Q: The target is a DUF309 domain-containing protein from Cohnella, and the binder is a minibinder of 69 residues.
Target sequence: MTLTITPYPEALVDYLAEYYGSRDFFECHEIMEHHWKEEKGSRYEECWLVLIRIAVFQYHARRGNGEGAFKLLHKAAREIDPDRMNEIGLNGLMLKAQLDSLKRRWVDPSGVAYEELDIPVRNQDLLKLAQERCFLRGWKWGTPLEELDISIIDRHLLRDRTEVIEERERSAKRKAERQGEEKEEGL
Starting binder sequence: NDYSSDESDSDIILFLMEMLYDIMHIIVSALREAGASSEEVNYVRRRMKYVINKLFNGEVEEYLKRLLQ

This is the structural model for those sequences.
Amino acid sequence: MTLTITPYPEALVDYLAEYYGSRDFFECHEIMEHHWKEEKGSRYEECWLVLIRIAVFQYHARRGNGEGAFKLLHKAAREIDPDRMNEIGLNGLMLKAQLDSLKRRWVDPSGVAYEELDIPVRNQDLLKLAQERCFLRGWKWGTPLEELDISIIDRHLLRDRTEVIEERERSAKRKAERQGEEKEEGL
Amino acid sequence: NDYSSDESDSDIILFLMEMLYDIMHIIVSALREAGASSEEVNYVRRRMKYVINKLFNGEVEEYLKRLLQ
Repeated sequence: MTLTITPYPEALVDYLAEYYGSRDFFECHEIMEHHWKEEKGSRYEECWLVLIRIAVFQYHARRGNGEGAFKLLHKAAREIDPDRMNEIGLNGLMLKAQLDSLKRRWVDPSGVAYEELDIPVRNQDLLKLAQERCFLRGWKWGTPLEELDISIIDRHLLRDRTEVIEERERSAKRKAERQGEEKEEGL
Repeated sequence: NDYSSDESDSDIILFLMEMLYDIMHIIVSALREAGASSEEVNYVRRRMKYVINKLFNGEVEEYLKRLLQ
């Protein structure tokens, strides 16, 4: 907690409000992916990326899609920098500990089973902003999955298929661009 | 070995956090296996998360870091 990003990005407040309020992990991913694209090369780029991976692996795990969920959990656990997470107002060690514990239970894609994962907010100002955003949108903070309307879990089904198609097109475009531009990192 | 006091403190705290999360999962799993309702399981999970947060997302964590210096 030595440094704090201020003012907190609106995308981070929105992400936390959705994550704990609506539990709409697909929307969490959309919010943070938009922010991450604007933040390429920034000090906190990897923080945004890890939060994206968390939203996506939670989305897939909740829907029973083990392959993508497993892969993204392992990427998030490998890539998380606890000190940078502290700088954006989260508890980086607690988040890392939860990812590491989950990895031990998700030994392979067939072992994936959704469970609640906290994104612990250490900074009280960030916490208040996110909770206020939840309240303003009519959401309760920290609603358990069992109390959620089942339609929230599946309401993005058509969008999910569309997003997969669009992401495949975006990914193919990025890959073609990378292959046309030699990269030192051996991509 | 390649040990420093700051790194050692973080490693010990991380290990303790990981252990507490593993213990929470074990308890929740045991309750489910014993036939506890989803409501009962969720109550216990929330209480354990509260305790973990109290220990490691606030004043107690800062105190532990000072003791381990």
Where do the two meet?

A: Mostly along a target helix that shows L93, M94, K96, A97, Q98, S101, R104 and R105, and a nearby loop with E115, E116 and D118. Target residues N91, R122 and E146 sit at the edges. The surface is therefore mixed: a greasy strip, a basic end and an acidic loop. Two binder helices cover it. In the first, L14, M17 and Y21 lie on the greasy strip, while E18, D22 and H25 reach the arginines. In the second, K49 pairs with D118, N42 with E146, E61 with R122, and F56 and N57 sit near M94 and N91. Everything here is computed, structures and binding effects alike; no laboratory measurement stands behind any of it.

Q: Take the variant L14M/D22S/N42D. L14 lies on L93, K96 and A97; D22 hydrogen-bonds S101 and forms salt bridges with R104 and R105; N42 hydrogen-bonds E146. What happens?

A: Computed binding goes down by a large margin, and the template stays as it is. The model no longer places the binder confidently, so there are no new contacts to read. A likely contributor is D22S, since serine has no charge to offer two arginines. N42D also puts an acid beside the acidic E146, and the variant can't separate the two effects.

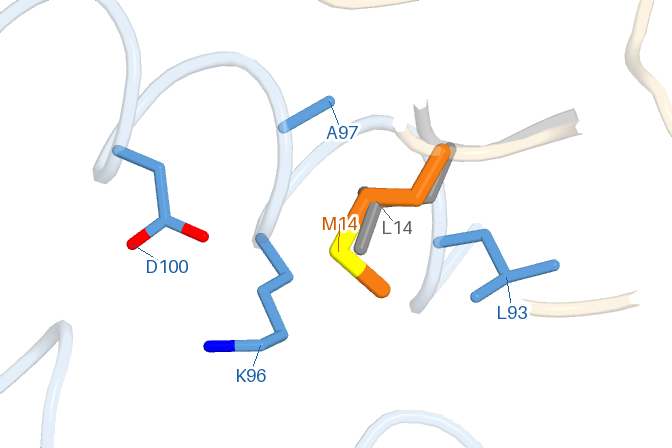
Close-up of L14M, with the old side chain in gray, the new one in orange and target residues L93, K96, A97 and D100 in blue. These views use one predicted model apiece and draw its polar contacts as dashes; the description keeps to bonds found in a majority of the models.

Q: The next variant is S10K/E18S/N57Q, all at positions facing the target. What do these replacements do?

A: This is a better predicted binder, and it becomes the template. E18 packs on A97 and has a salt bridge with R104, but it also sits close to D100, another acid. S18 keeps the A97 contact and hydrogen-bonds R104 through both its side chain and its backbone. Relief from the D100 repulsion may help. K10 finds no lasting partner, and Q57 loses N57's hydrogen bonds to N91 and the V121 backbone, so the gain doesn't come from visible contacts there. Elsewhere, R32 picks up a salt bridge with E146.

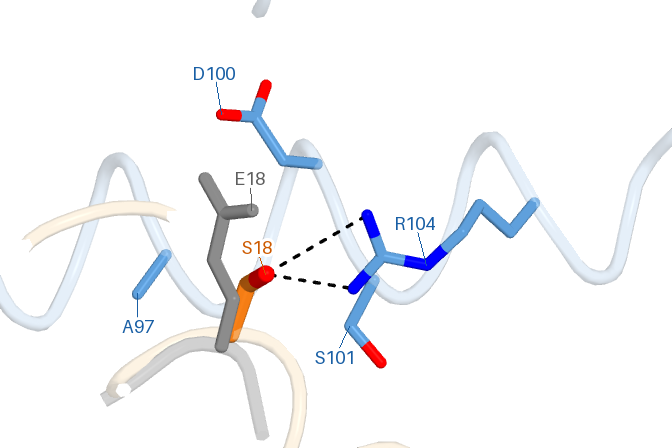
Close-up of E18S beside target residues A97, D100, S101 and R104.

Q: From that template, consider Y21L/D22S/N53V. Y21 packs on A97 and Q98, D22 still holds S101 and both arginines, and N53 only grazes M94. How does it fare?

A: Much worse: computed binding drops steeply, and the replacements are not kept. Again the model has no trustworthy placement for the binder. D22S recurs here, and losing the negative charge that faces R104 and R105 is a reasonable suspect. Y21L and N53V change at the same time, though, so their shares remain unknown.

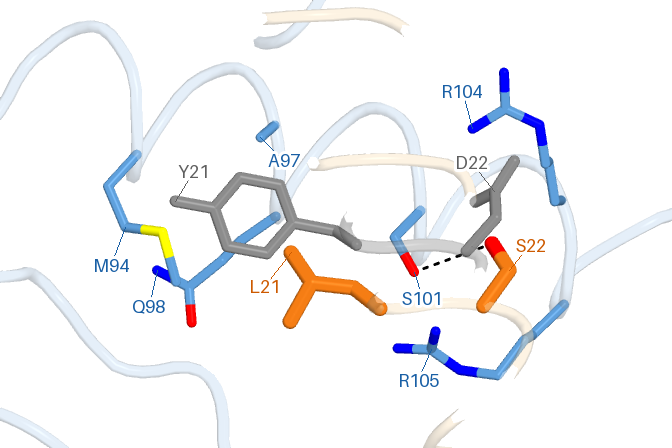
Close-up of Y21L and D22S beside target residues M94, A97, Q98, S101, R104 and R105.

Q: What about F15H/R45H/R46Y? F15 lightly touches R104, R45 has a salt bridge with E146, and R46 brushes P144.

A: It is a far poorer predicted binder, so the template is unchanged. H15 touches nothing steadily, H45 swaps the E146 salt bridge for a slight touch on E115, and Y46 only grazes E116 and T143. The binder also shifts on the target, and contacts vanish at positions nobody altered: S18's backbone bond to R104, R32's salt bridge with E146 and K49's with E116. That wider loss probably matters, but which replacement sets it off is not resolved.

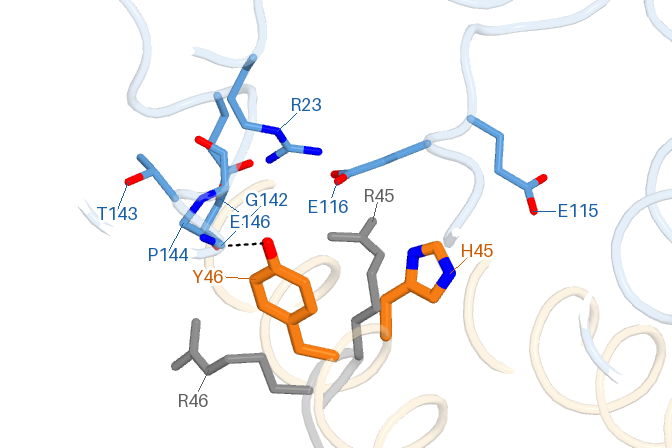
Close-up of R46Y and R45H beside target residues R23, E115, E116, G142, T143, P144 and E146.

Q: Now Y21R/K49E/K65R. Y21 rests on A97 and Q98, K49 forms salt bridges with E116 and D118, and K65 sits near R122, a like charge.

A: Computed binding falls sharply, and the template stands. No confident placement comes out of the model. The plainest suspect is K49E, which turns an attraction to two target acids into a repulsion. Y21R also brings a charge to a spot beside nonpolar A97. K65R merely trades one positive side chain for another.

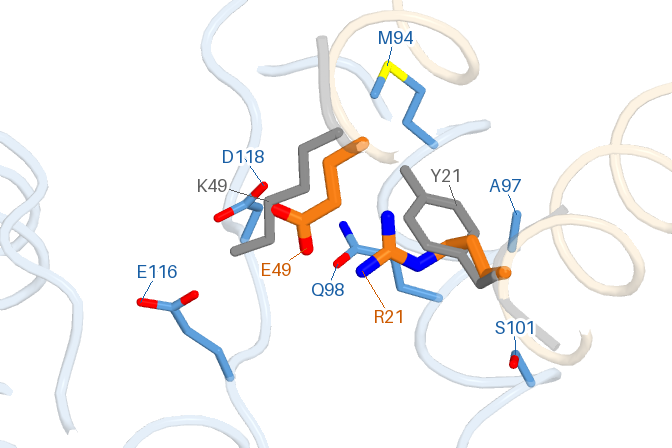
Close-up of Y21R and K49E, with the variant laid onto the earlier design's pose, beside target residues M94, A97, Q98, S101, E116 and D118.

Q: The variant H25Y/N53M/G58P changes one position in the first helix and two in the second. H25 hydrogen-bonds and packs on R105; G58 has no steady target contact. What follows?

A: Computed binding goes up, and all three replacements carry forward. Y25 lies against S101, R105 and E115 and hydrogen-bonds Q98. M53 now packs on M94, which N53 scarcely reached. P58, like G58, has no steady contact. The binder shifts, with L14 regaining L93 and M17 regaining A97, while F56 leaves M94. Larger, less polar side chains at 25 and 53 may explain the gain, though the variant doesn't divide the credit.

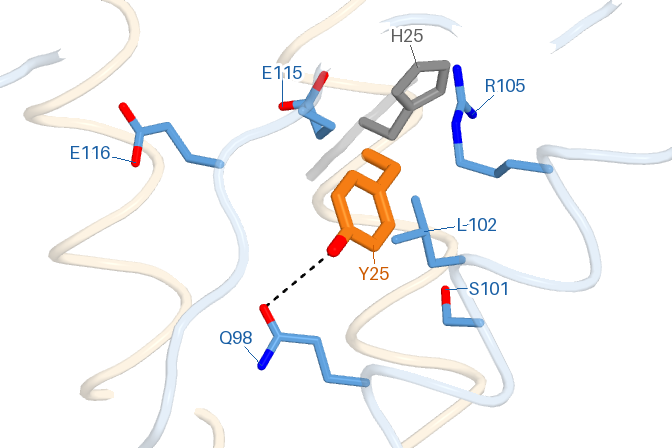
Close-up of H25Y beside target residues Q98, S101, L102, R105, E115 and E116.

Q: Next is M17I/S18A/L55A. M17 packs on L93, M94 and A97, S18 bonds R104, and L55 doesn't steadily touch the target. Where does that land?

A: It is a poorer predicted binder, and the template keeps its residues. I17 holds M94 and A97 but loses L93. A18 still packs on A97, yet both hydrogen bonds to R104 are gone; alanine has no hydroxyl to replace the side-chain one. Y21 and Y63 also lose packing, on A97 and D83. Any of these losses could contribute.

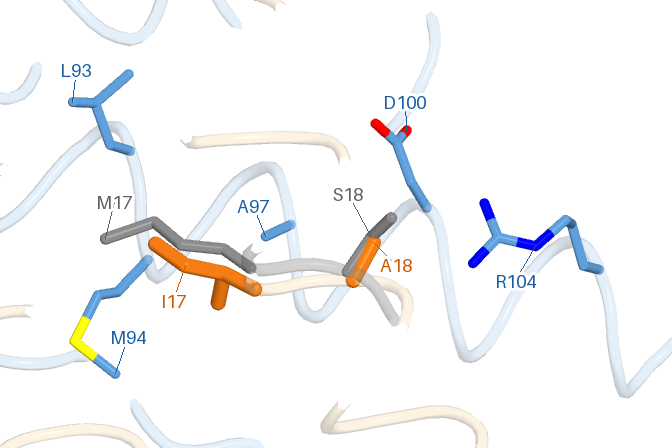
Close-up of S18A and M17I beside target residues L93, M94, A97, D100 and R104.

Q: Then Y25M/Y63L removes two tyrosines. Y25 has the contacts just described, and Y63 hydrogen-bonds D83 while packing on it and L93.

A: Computed binding goes down, so both tyrosines stay in the template. M25 still covers R105 and E115 but drops S101 and the bond to Q98. L63 has no steady contact at all. A pose shift brings D22 to R105 and K49 to E116 in salt bridges, but M17 loses M94 and A97. Methionine and leucine lack tyrosine's hydroxyl, which may be part of the cost at both sites.

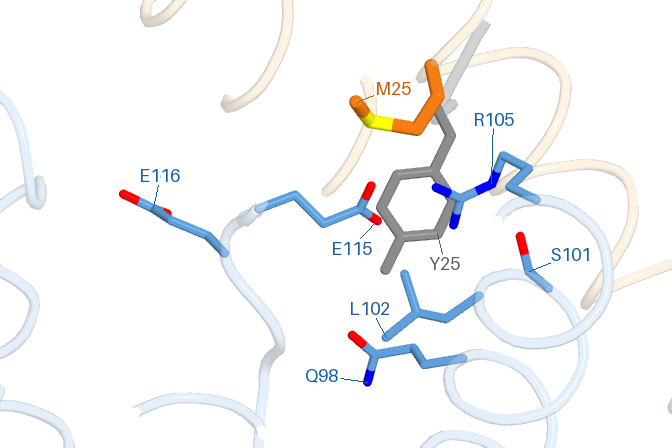
Close-up of Y25M beside target residues Q98, S101, L102, R105, E115 and E116.

Q: Consider Y21F/S29D. Y21 packs on M94, A97 and Q98, and S29 just grazes R105.

A: This variant is a better predicted binder and becomes the template. F21 keeps all three packing contacts without the hydroxyl, which had no listed hydrogen bond. D29 forms a salt bridge with R105, and R46 gains one with E116. The new opposite-charge pair at 29 is a plausible source of the gain, but the two replacements aren't tested apart.

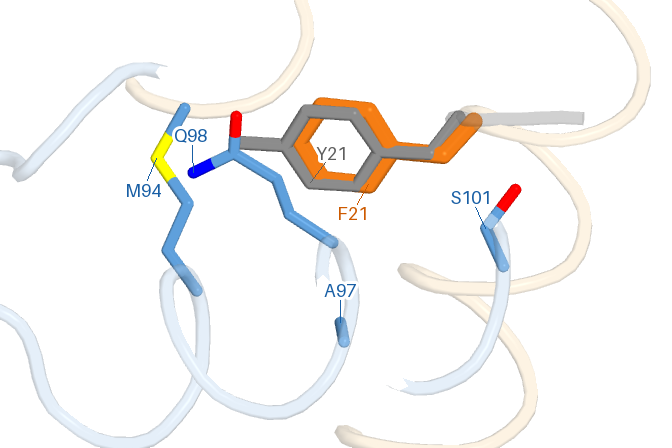
Close-up of Y21F beside target residues M94, A97, Q98 and S101.

Q: What does L14V/M17I/E39K do? L14 packs on L93 and K96, M17 on L93 and M94, and E39 sits near E146, acid to acid.

A: Computed binding drops heavily, and the template remains. V14 actually keeps its contacts and adds A97. I17 trades L93 for A97. K39 no longer faces E146 as a like charge, but makes no steady contact either. The pose shifts, and F21 loses A97 while R46 loses its salt bridge with E116. Those losses may matter; this variant alone can't say which replacement brings them.

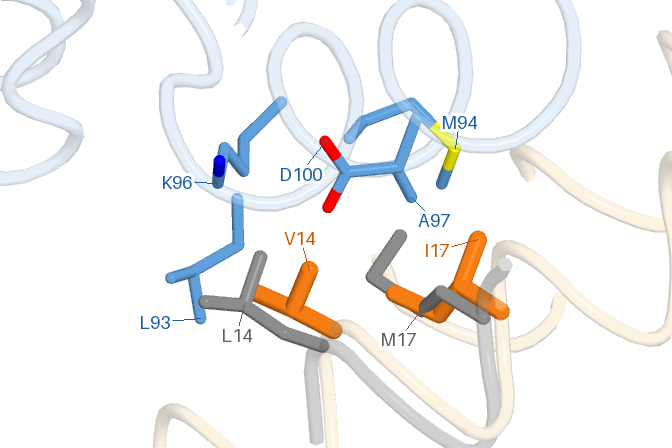
Close-up of L14V and M17I beside target residues L93, M94, K96, A97 and D100.

Q: And L14V/E39K/R45Q, which keeps M17? R45 has a salt bridge with E115.

A: Computed binding goes up, and this variant is the new template. V14 again packs on L93, K96 and A97, K39 lightly touches E146, and Q45 replaces the salt bridge with a hydrogen bond to E115. F21 gains S101, though K49, V60 and L67 each lose a packing contact. Set beside the previous variant, which shares L14V and E39K, this result points to M17I as the likely harm there, unless R45Q is unusually helpful.

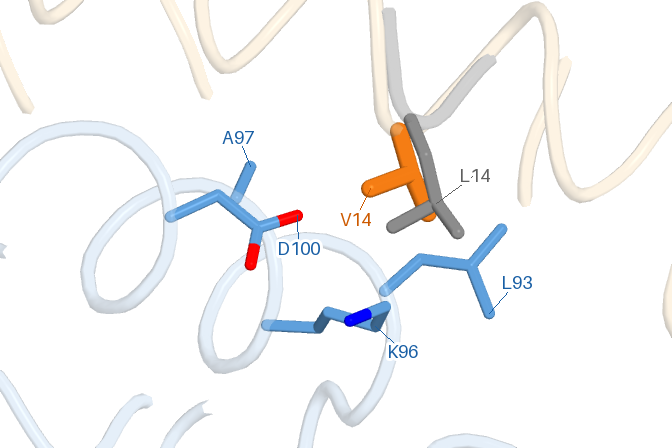
Close-up of L14V beside target residues L93, K96, A97 and D100.

Q: Try S18A/K39M/M53Y on the new template. S18 bonds R104, K39 grazes E146, and M53 packs on M94.

A: Computed binding is essentially unchanged, so the template is kept. A18 retains A97 but gives up both bonds to R104. M39 now packs on E146, and Y53 still packs on M94. Either the bonds from S18 count for little or the other replacements offset their loss.

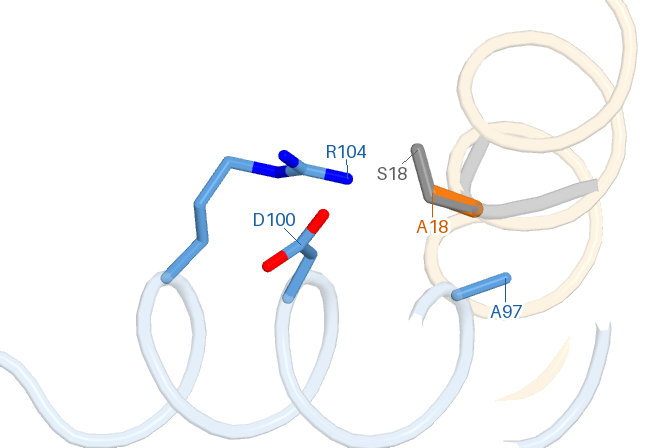
Close-up of S18A beside target residues A97, D100 and R104.

Q: M17I returns in M17I/K49S/Y63K. Here M17 packs on M94, K49 bonds the E116 backbone, and Y63 holds D83 and L93.

A: It is a poorer predicted binder, and nothing is carried over. I17 keeps M94 and gains A97, so its own contacts don't account for the drop. S49 only brushes D118, and K63 has no steady contact. F21 loses A97 and S101. Shorter, uncharged serine suits the acidic loop less well than lysine, which may be one cause among several.

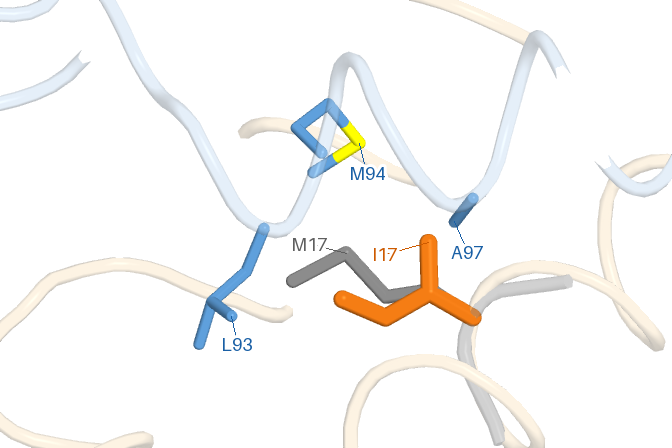
Close-up of M17I beside target residues L93, M94 and A97.

Q: Next, R32Q/K39V/K49Y. R32 has a salt bridge with E115 but lies near R105; K39 and K49 are as before.

A: Computed binding falls a long way, leaving the template in place. Q32 and V39 make no steady contact. Y49 packs on M94 and D118 and hydrogen-bonds D118, yet loses the E116 backbone. The variant removes three positive charges near target acids, a likely part of the cost despite Y49's new contacts.

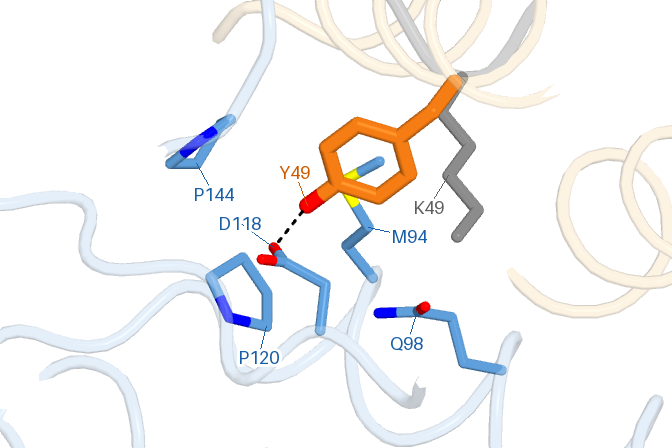
Close-up of K49Y, with the old binder laid onto the new pose, beside target residues M94, Q98, D118, P120 and P144.

Q: How about F21L/L64M/L68Y? F21 packs on M94, A97, Q98 and S101, L64 on N86 and R122, and L68 on T2.

A: No real change in computed binding, and the template holds. L21 and M64 keep every contact of the residues they replace, fitting a surface that accepts more than one nonpolar shape. Y68 adds L3 and E87, including a hydrogen bond to E87, but these extras bring no visible benefit; the contacts don't say why.

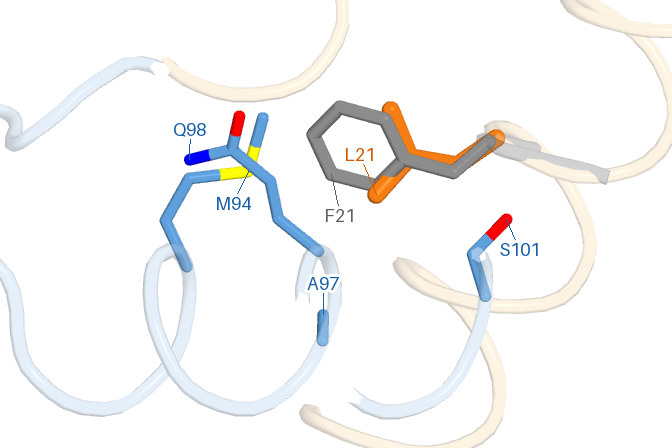
Close-up of F21L beside target residues M94, A97, Q98 and S101.

Q: R46F/M53L/L64M removes a busy arginine. R46 has a salt bridge with E116, bonds the G142 backbone and packs on P144, though it lies near R23.

A: Computed binding stays about level, so the template is not replaced. F46 has no steady contact, while L53 still packs on M94 and M64 on N86 and R122. N42, K49 and V60 gain packing on P144, D118 and L93, which may compensate. Relief from R23's like charge could also soften the loss.

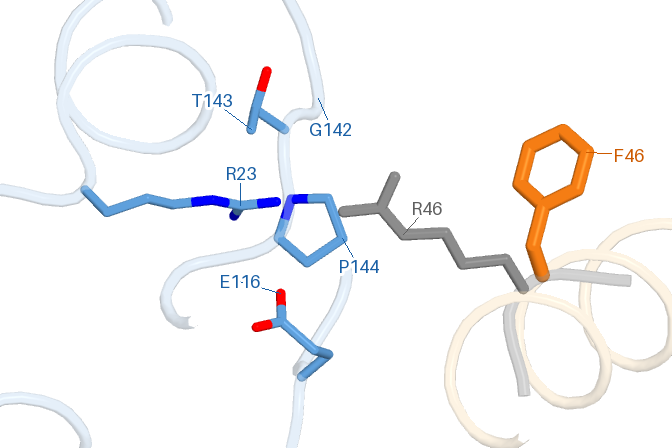
Close-up of R46F beside target residues R23, E116, G142, T143 and P144.

Q: And I13L/M17I/K49Q? I13 packs on L93.

A: Computed binding goes down, and the template survives. L13 barely meets L93. I17 again holds M94 and adds A97. Q49 hydrogen-bonds Q98 and the backbones of E116 and D118, more bonds than K49 has, but without its positive charge. Y25 loses L102 and F21 loses S101. The contact changes are mixed and don't settle the cause.

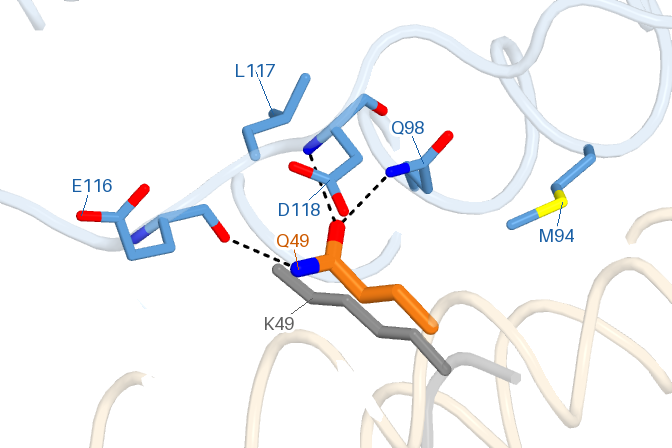
Close-up of K49Q beside target residues M94, Q98, E116, L117 and D118.

Q: With every variant considered, which design leads?

A: The L14V/E39K/R45Q variant, which also carries the replacements kept earlier. It is a far better predicted binder than the starting design, and its modelled interface is confident. K10, without a steady partner when introduced, now has a salt bridge with D83.
Final binder sequence: NDYSSDESDKDIIVFLMSMLFDIMYIIVDALREAGASSKEVNYVQRRMKYVIMKLFQPEVEEYLKRLLQ

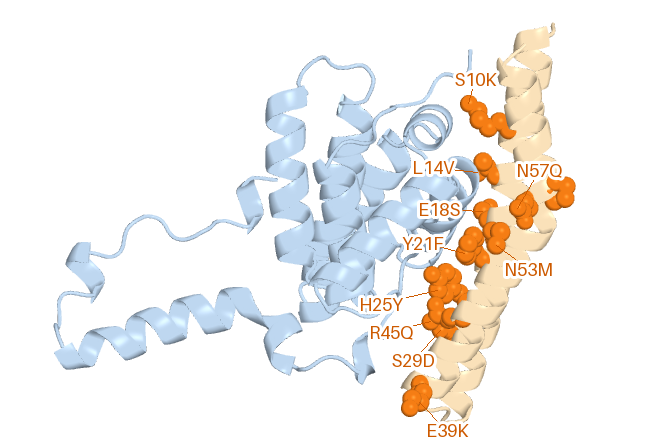
The whole final complex, with the target in pale blue, the binder in pale orange and the side chains that differ from the start as orange spheres.

Q: So what does this target want from a binder?

A: The predictions favor a nonpolar strip on the first helix, facing L93, M94 and A97. Valine serves at 14, and phenylalanine or leucine at 21. Methionine is the safer choice at 17: all four variants with M17I are poorer predicted binders, though always alongside other replacements. Position 18 does well with a small residue, serine or perhaps alanine.

Toward R104 and R105, the binder needs acids. D22 looks important, since both variants with D22S lose their confident placement, and D29 adds a partner for R105. Tyrosine suits 25, where it spans L102, R105 and E115.

Toward E115 and E116, positive charge is favored at 32 and 49. Every replacement of K49 comes with a drop, and glutamate there looks especially unwise, though none is tested alone. Glutamine works at 45. R46 makes many contacts but seems dispensable in one combination. On the second helix, 53 wants a nonpolar or aromatic side chain against M94, 64 accepts leucine or methionine, and Y63 is worth keeping for D83 and L93.

What to avoid is a charge mismatch: acids near the acidic loop, or neutral residues where D22 meets the arginines. Added contacts alone are a weak guide, as Y49, Q49 and Y68 show.